Substitutions in a nanobody against a Bacillota aldoketomutase

The target, an aldoketomutase from Bacillota, has this sequence: MKFDHFNFNVLDLEKSLAFYKEALGLEPVRRKEGDGFTLVYLGDGTGGFALELTWMHGRTEKYDLGEGEFHLALTTADIEAAHKKHEQMGCICFENPAMGIYFIEDPDGYWIEIVPQR

The starting design is a nanobody of 126 residues: QVQLVESGGGLVQAGGSLRLSCAVSGRISKRLVVGWFRQAPGKEREFVATILLFPGMPLYADSVKGRFTISRDTAKNMVFLQMNSLKIEDTALYYCAVQDSKRVKLTEDEEEYAYWGQGTQVTVSS

Computed backbone of the complex, before any changes:
Amino acid sequence: MKFDHFNFNVLDLEKSLAFYKEALGLEPVRRKEGDGFTLVYLGDGTGGFALELTWMHGRTEKYDLGEGEFHLALTTADIEAAHKKHEQMGCICFENPAMGIYFIEDPDGYWIEIVPQR
Amino acid sequence: QVQLVESGGGLVQAGGSLRLSCAVSGRISKRLVVGWFRQAPGKEREFVATILLFPGMPLYADSVKGRFTISRDTAKNMVFLQMNSLKIEDTALYYCAVQDSKRVKLTEDEEEYAYWGQGTQVTVSS
Repeated sequence: MKFDHFNFNVLDLEKSLAFYKEALGLEPVRRKEGDGFTLVYLGDGTGGFALELTWMHGRTEKYDLGEGEFHLALTTADIEAAHKKHEQMGCICFENPAMGIYFIEDPDGYWIEIVPQR
Repeated sequence: QVQLVESGGGLVQAGGSLRLSCAVSGRISKRLVVGWFRQAPGKEREFVATILLFPGMPLYADSVKGRFTISRDTAKNMVFLQMNSLKIEDTALYYCAVQDSKRVKLTEDEEEYAYWGQGTQVTVSS
């Protein structure tokens, strides 16, 4: 078995696409239109695991993320540069200086951990 | 606004155990960081432990690592400090504190904590 993708349901597809491109450099690699929904798969340039965004047309209620005890993690070669960018964007939601990591929050409230590469 | 009520303090012999509770009420967010601080007579207040309630990430002062455990019950909005292997130098007034911000930090810096409880006394006797 291999990891293929993880999904976030989003209220505003264009806002989320702009966020993921600016914050994480993730770009669309596949798009699928269905009856009442749109799927966009975001890649990191490796051709592997993708973040799937599901936009349900016409939904206006925010998604209930429960206790939020889940997150997506990405590594970066330059965590100081990433932190400066995310600071300017105002998307940082949690910092753990002792572990050298922090989290950003996407437009729908999904938590994303930023981890330094080894 | 957030309100904090500590409980569970008392007198205990050295080597013993005690469990402190902090009840957090008011507007609760997923970004809630709740910390424990202590102040011995004639000393400055010092950090003990802190936890991000979701997903439950803790940070401890070196002086209490391995002896104290911070935990949470998210359904009840409670934070606990389990204190084992108590020493005379653990005698202090113990405060619960919370960060009230859209951006929080797992930190020992008391300036980051906006709301404070009244404190609960822990006295360790030989």

Both chains are numbered sequentially, with no antibody numbering scheme. All structures here are predictions, and each outcome comes from comparing the scores of modelled interfaces, not from measurement.

The site combines an acidic loop around target E67 and E69 with a stretch of strand from C93 to N96. The binder's CDR3 runs along that strand, where V104 and L106 make backbone hydrogen bonds, while its R103 forms salt bridges with target E87 and E95. In CDR2, L52 and M57 rest on target F94, and L52 also reaches W111. Binder K30, F54 and the framework residue R72 meet the acidic loop. Each step alters the template, meaning the best design so far, and is judged against it.

The first step, K30Q/R31A/F54G/V104I, is predicted to weaken binding. In the template, CDR1 residue K30 hydrogen bonds to the backbone of target G66, R31 pairs with target E105, and F54 lies against target E67 and E69. The variant gives up both positive charges and the aromatic ring, and enlarges position 104. It cannot be placed reliably on the target, and no single substitution can be blamed.

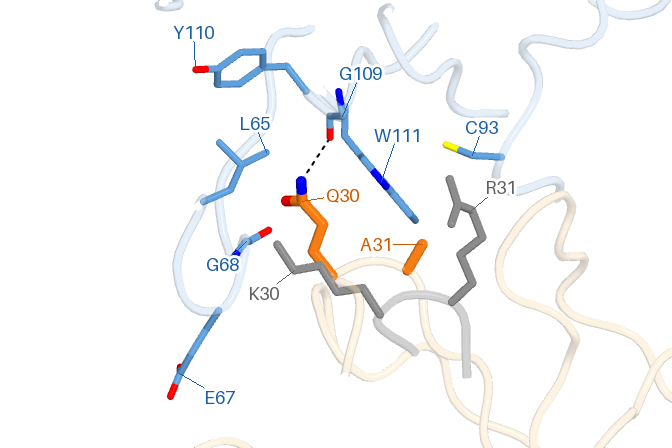
K30Q and R31A near target E67, G68 and W111, with old side chains in gray, new ones in orange and target residues in blue. Here and below, any dashes link polar atoms that lie close in one sampled model; the text follows the consensus of the predictions, so the two can differ.

R103D, in CDR3, is inferior by the score. The arginine bridges target E87 and E95 and packs against I92. Aspartate is much shorter and would bring a negative charge toward those glutamates. Lost salt bridges and repulsion are a likely reason that no convincing complex emerges.

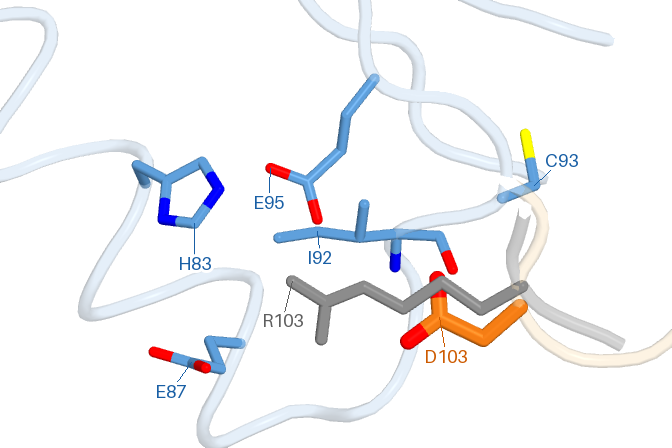
R103D with target E87, I92 and E95.

With R31Y/L52M/F54T/V104Y, computed binding goes down. This step removes the salt bridge from R31 to target E105, changes the side chains on the F94/W111 surface and the acidic loop, and puts a large ring where CDR3 pairs with the target strand. Any of these could matter, and the pose is too uncertain to tell which.

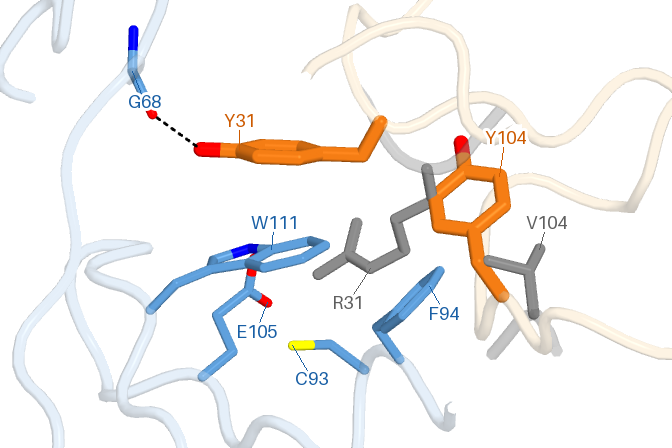
R31Y and V104Y near target C93, F94, E105 and W111.

The modelled interaction also gets weaker with K30G alone. Glycine has no side chain to reach the backbone of target G66 or lie against E67, and it makes a loop more flexible. The binding mode becomes uncertain, which suggests that the lysine helps hold CDR1 at the site.

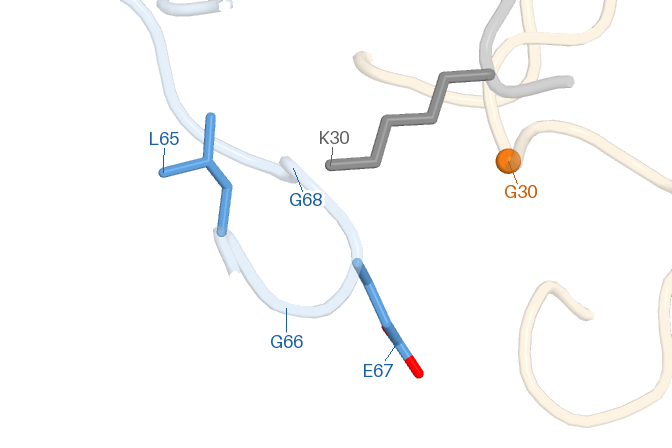
K30G beside target G66, E67 and G68.

F54Y/L106R is predicted to diminish binding. Tyrosine adds only a hydroxyl to the ring lying on target E67 and E69. Arginine is the more drastic change, putting a charge where L106 packs on target F94 and N96. That looks the poorer chemical match, but the pair is tested together and yields no dependable structure.

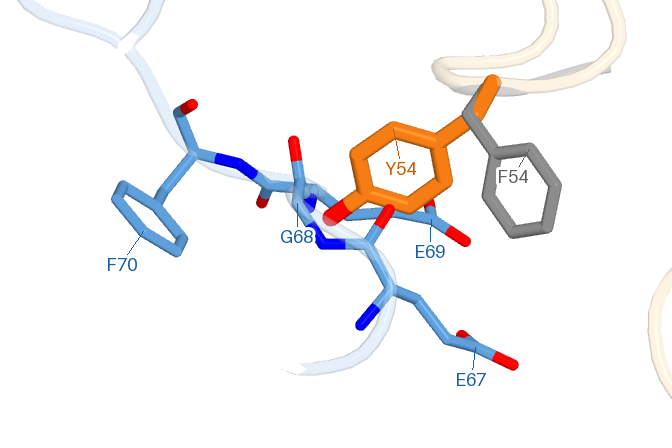
F54Y, laid onto the template's pose, beside target E67, G68 and E69.

Next comes K30M/F54W/P55T/L59R, which is inferior by the score. Methionine cannot make the lysine's hydrogen bond to target G66, and tryptophan asks for more room against the acidic loop. P55 and L59, both in CDR2, only graze target E69 and A98, respectively. The prediction settles on no clear arrangement, so the effects stay entangled.

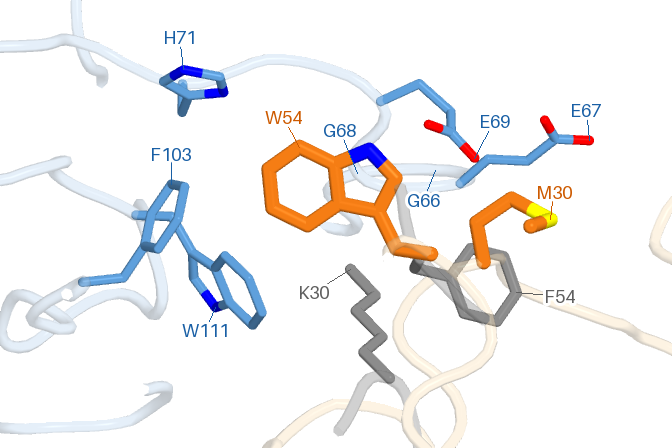
F54W and K30M near target G66, E67, E69 and W111.

Taken by itself, L59R makes computed binding go down. The leucine only brushes target A98, so its contacts do little to explain why the variant's placement becomes unreliable. This substitution may have been enough to account for the previous step too.

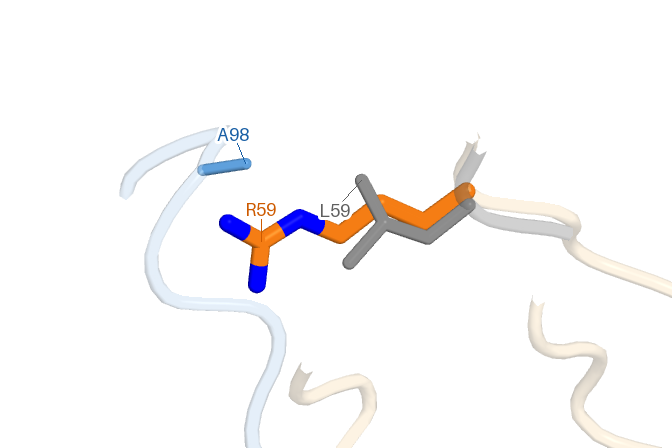
L59R next to target A98.

L52M is predicted to weaken binding, conservative though it looks. L52 packs on target F94 and W111. Methionine is also hydrophobic, but longer, unbranched and more flexible, and it gives no trustworthy pose. The inference is that this aromatic surface is sensitive to shape as well as hydrophobicity.

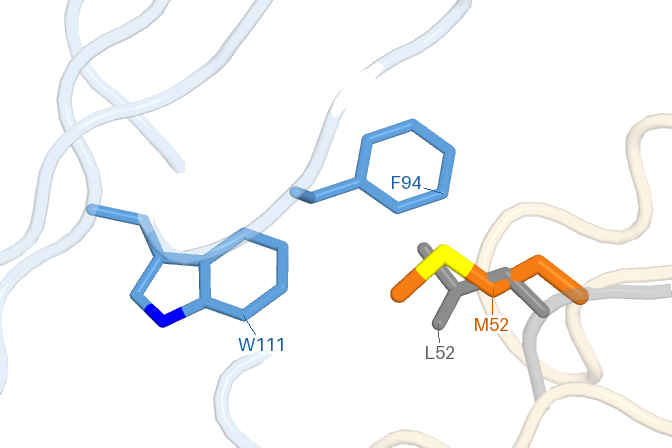
L52M with target F94 and W111.

For R103G/L106I, the modelled interaction gets weaker. Glycine cannot form the salt bridges to target E87 and E95. Isoleucine moves the branch of residue 106 next to the backbone, which could disturb its fit on target F94 or its hydrogen bonding with E95. The complex is poorly defined, and either change could be responsible.

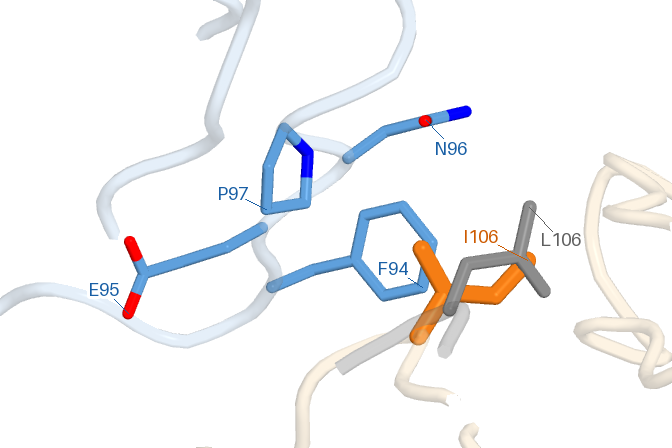
L106I with target F94, E95, N96 and P97.

P55S/V104Y is inferior by the score. Serine releases the proline's constraint on CDR2 near target E69, and tyrosine adds bulk where the binder's backbone pairs with target C93 and E95. V104Y has now appeared in two variants that dock without confidence, though never alone. None of the substitutions so far is kept.

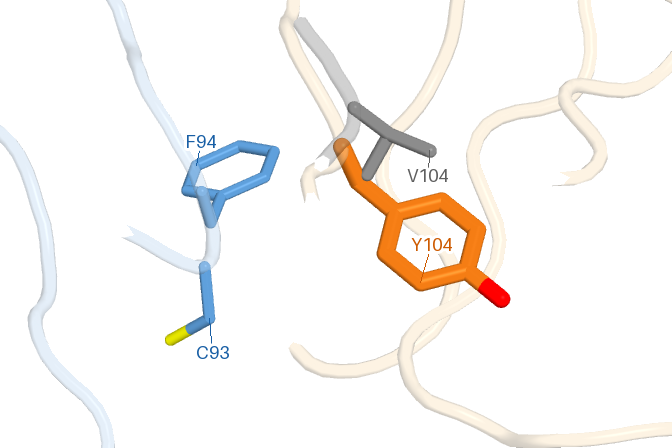
V104Y beside target C93 and F94.

F54V/V104T is predicted to strengthen binding greatly, and it becomes the template. The smaller V54 packs on target G68 and E69, where phenylalanine lay on E67 and E69. T104 keeps the backbone hydrogen bonds to target C93 and E95, and has nearly the shape of valine, with a hydroxyl in place of one methyl. Binder R31 loses its salt bridge to target E105 and lies on W111, so a good score does not require that bridge. A closer fit to the loop may help, but this step cannot divide the credit between the two substitutions.

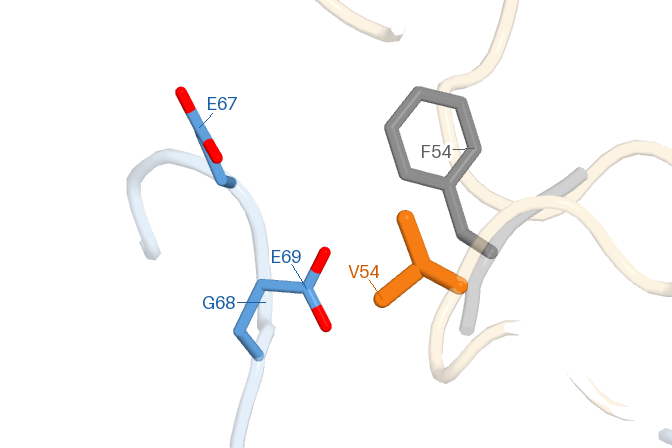
F54V against target E67, G68 and E69.

With K30R/R31N/D100N/K105V, computed binding goes up again, and all four are carried forward. K30 was by now only packing on target E67. R30 hydrogen bonds to the backbone of target G68 and G109 and packs on G68 and W111, as suits a long side chain ending in a broad, flat donor group. N31 stays on W111 and adds a hydrogen bond to the backbone of target C93. In CDR3, V105 lies on target E95 and P97, where the template's lysine packed only on P97. Position 100 has no stable target contact before or after. The new CDR1 hydrogen bonds are a plausible source of the gain, though nothing isolates them.

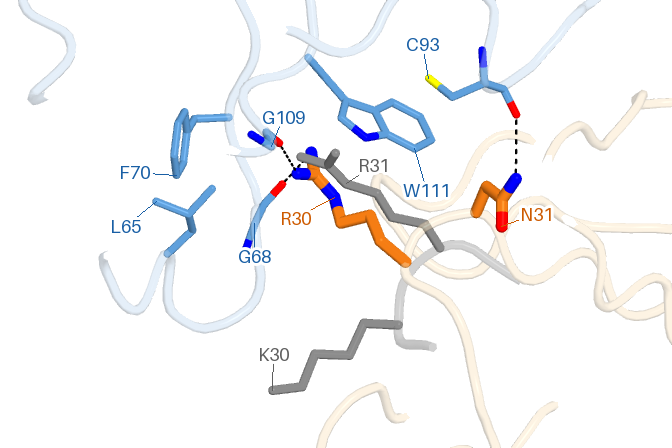
K30R and R31N, with the old binder laid onto the new pose, near target G68, C93, G109 and W111.

P55T/L59F/T104F/L106G is predicted to diminish binding sharply. Positions 55 and 59 have only marginal contacts, but the other two form the pairing with the target strand. Phenylalanine may crowd the approach to target C93 and E95, while glycine removes the side chain covering F94 and N96. With no credible pose and four changes at once, these remain guesses.

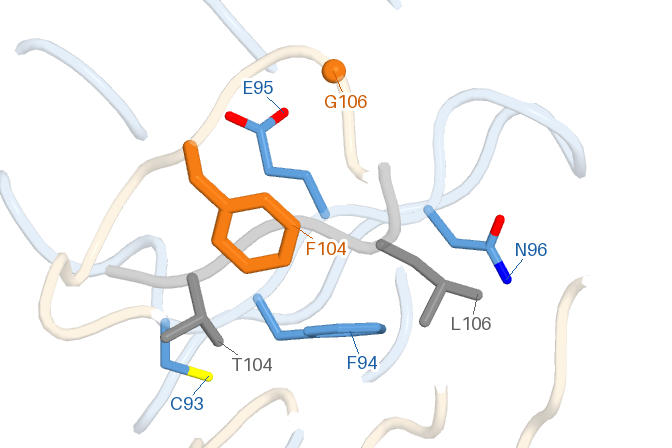
T104F and L106G, laid onto the template's pose, along target C93, F94, E95 and N96.

T104V, a return to the starting residue, is far inferior by the score. Valine keeps the backbone hydrogen bonds to target C93 and E95 and even adds packing on F94. Elsewhere, binder R30 loses its hydrogen bond to target G68, and binder V33 comes off F94. This step isolates threonine as important in the current template. Its hydroxyl may help position the loops, but it shows no target contact of its own, and the contacts hardly explain so large a drop.

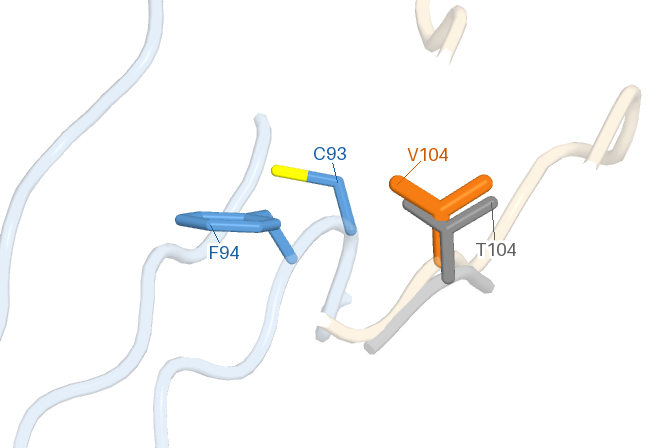
T104V beside target C93 and F94.

The modelled interaction gets stronger with P55L, which joins the template. Proline only skimmed target E69, whereas leucine packs on target E69, F103 and W111. Its neighbor V54 shifts from E69 onto W111, and binder framework residue T74 loses a hydrogen bond to target E67. Covering the aromatic rings with a larger hydrophobic side chain probably outweighs those losses.

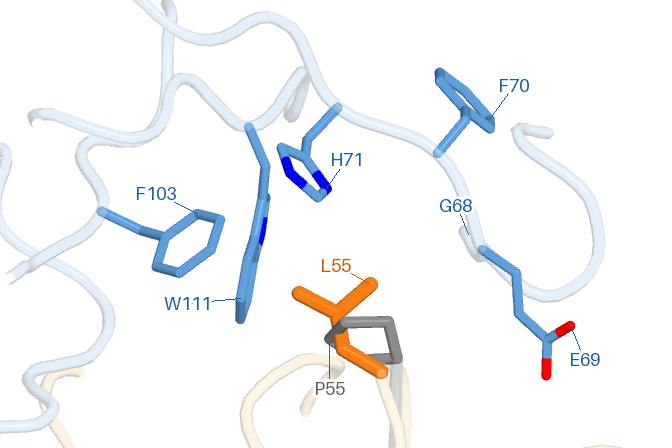
P55L with target E69, F103 and W111.

S29L leaves computed binding essentially unchanged and is not kept. Neither serine nor leucine at this CDR1 position holds a contact with the target. The adjacent R30 gains a hydrogen bond to the backbone of target F70, with no evident benefit.

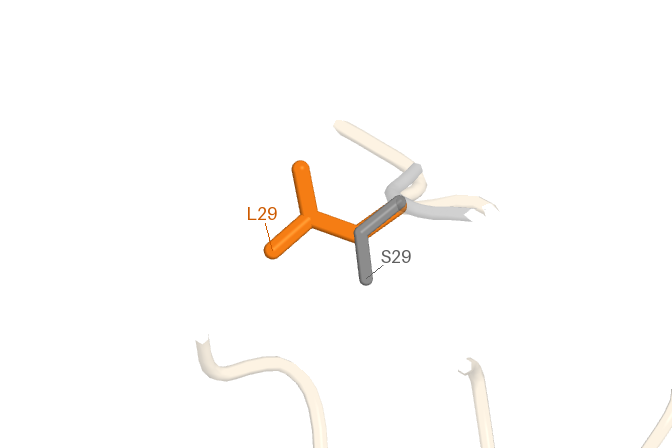
S29L, with no target residue close enough to be drawn.

L55S is predicted to weaken binding, so leucine stays. Serine keeps none of the packing on target E69, F103 and W111. Binder M57 moves from target F103 to M99, and the hydrogen bond from T74 to target E67 returns without making up the difference. Proline and serine both fare worse than leucine here, which points to hydrophobic reach as the useful property, more than simple removal of the proline.

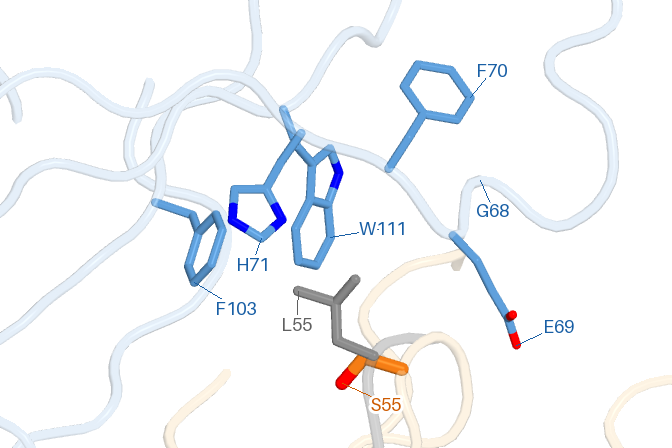
L55S near target E69, F103 and W111.

The best design overall carries K30R/R31N/F54V/P55L/D100N/V104T/K105V. It is far superior to the start by the score, and its interface is predicted with confidence.

Its sequence is: QVQLVESGGGLVQAGGSLRLSCAVSGRISRNLVVGWFRQAPGKEREFVATILLVLGMPLYADSVKGRFTISRDTAKNMVFLQMNSLKIEDTALYYCAVQNSKRTVLTEDEEEYAYWGQGTQVTVSS

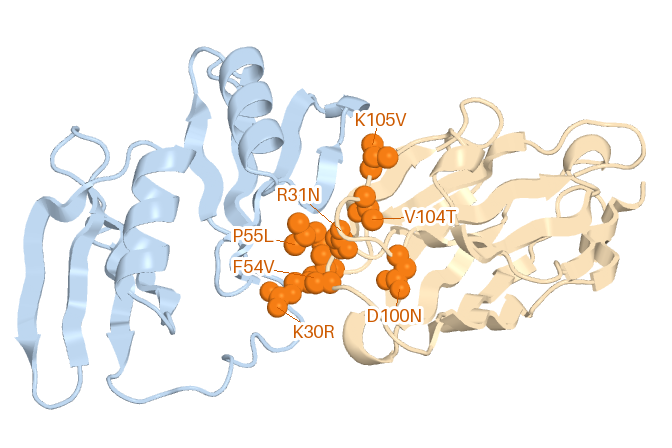
The whole final complex, with the target in pale blue, the binder in pale orange and the side chains that differ from the start as orange spheres.

The predictions favor a binder that pairs CDR3 with the target strand at C93 and E95 and covers the aromatic surface of target F94, F103 and W111. On the binder, that means threonine at 104 and leucine at 52 and 55, supported by packing from V33, V54, M57, V105 and L106. Arginine at 103 suits target E87 and E95, and framework R72 and T74 engage target E69. In CDR1, R30 and N31 lie on target W111 and hydrogen bond to the backbone of G109 and C93, respectively, although their separate contributions are untested.

Single substitutions argue against glycine at binder position 30, methionine at 52, serine or proline at 55, arginine at 59, aspartate at 103 and valine at 104. Aromatic residues at 104, tyrosine or tryptophan at 54, and replacements for L106 also accompany weaker predicted binding, but only in combinations, so the case against them is less certain.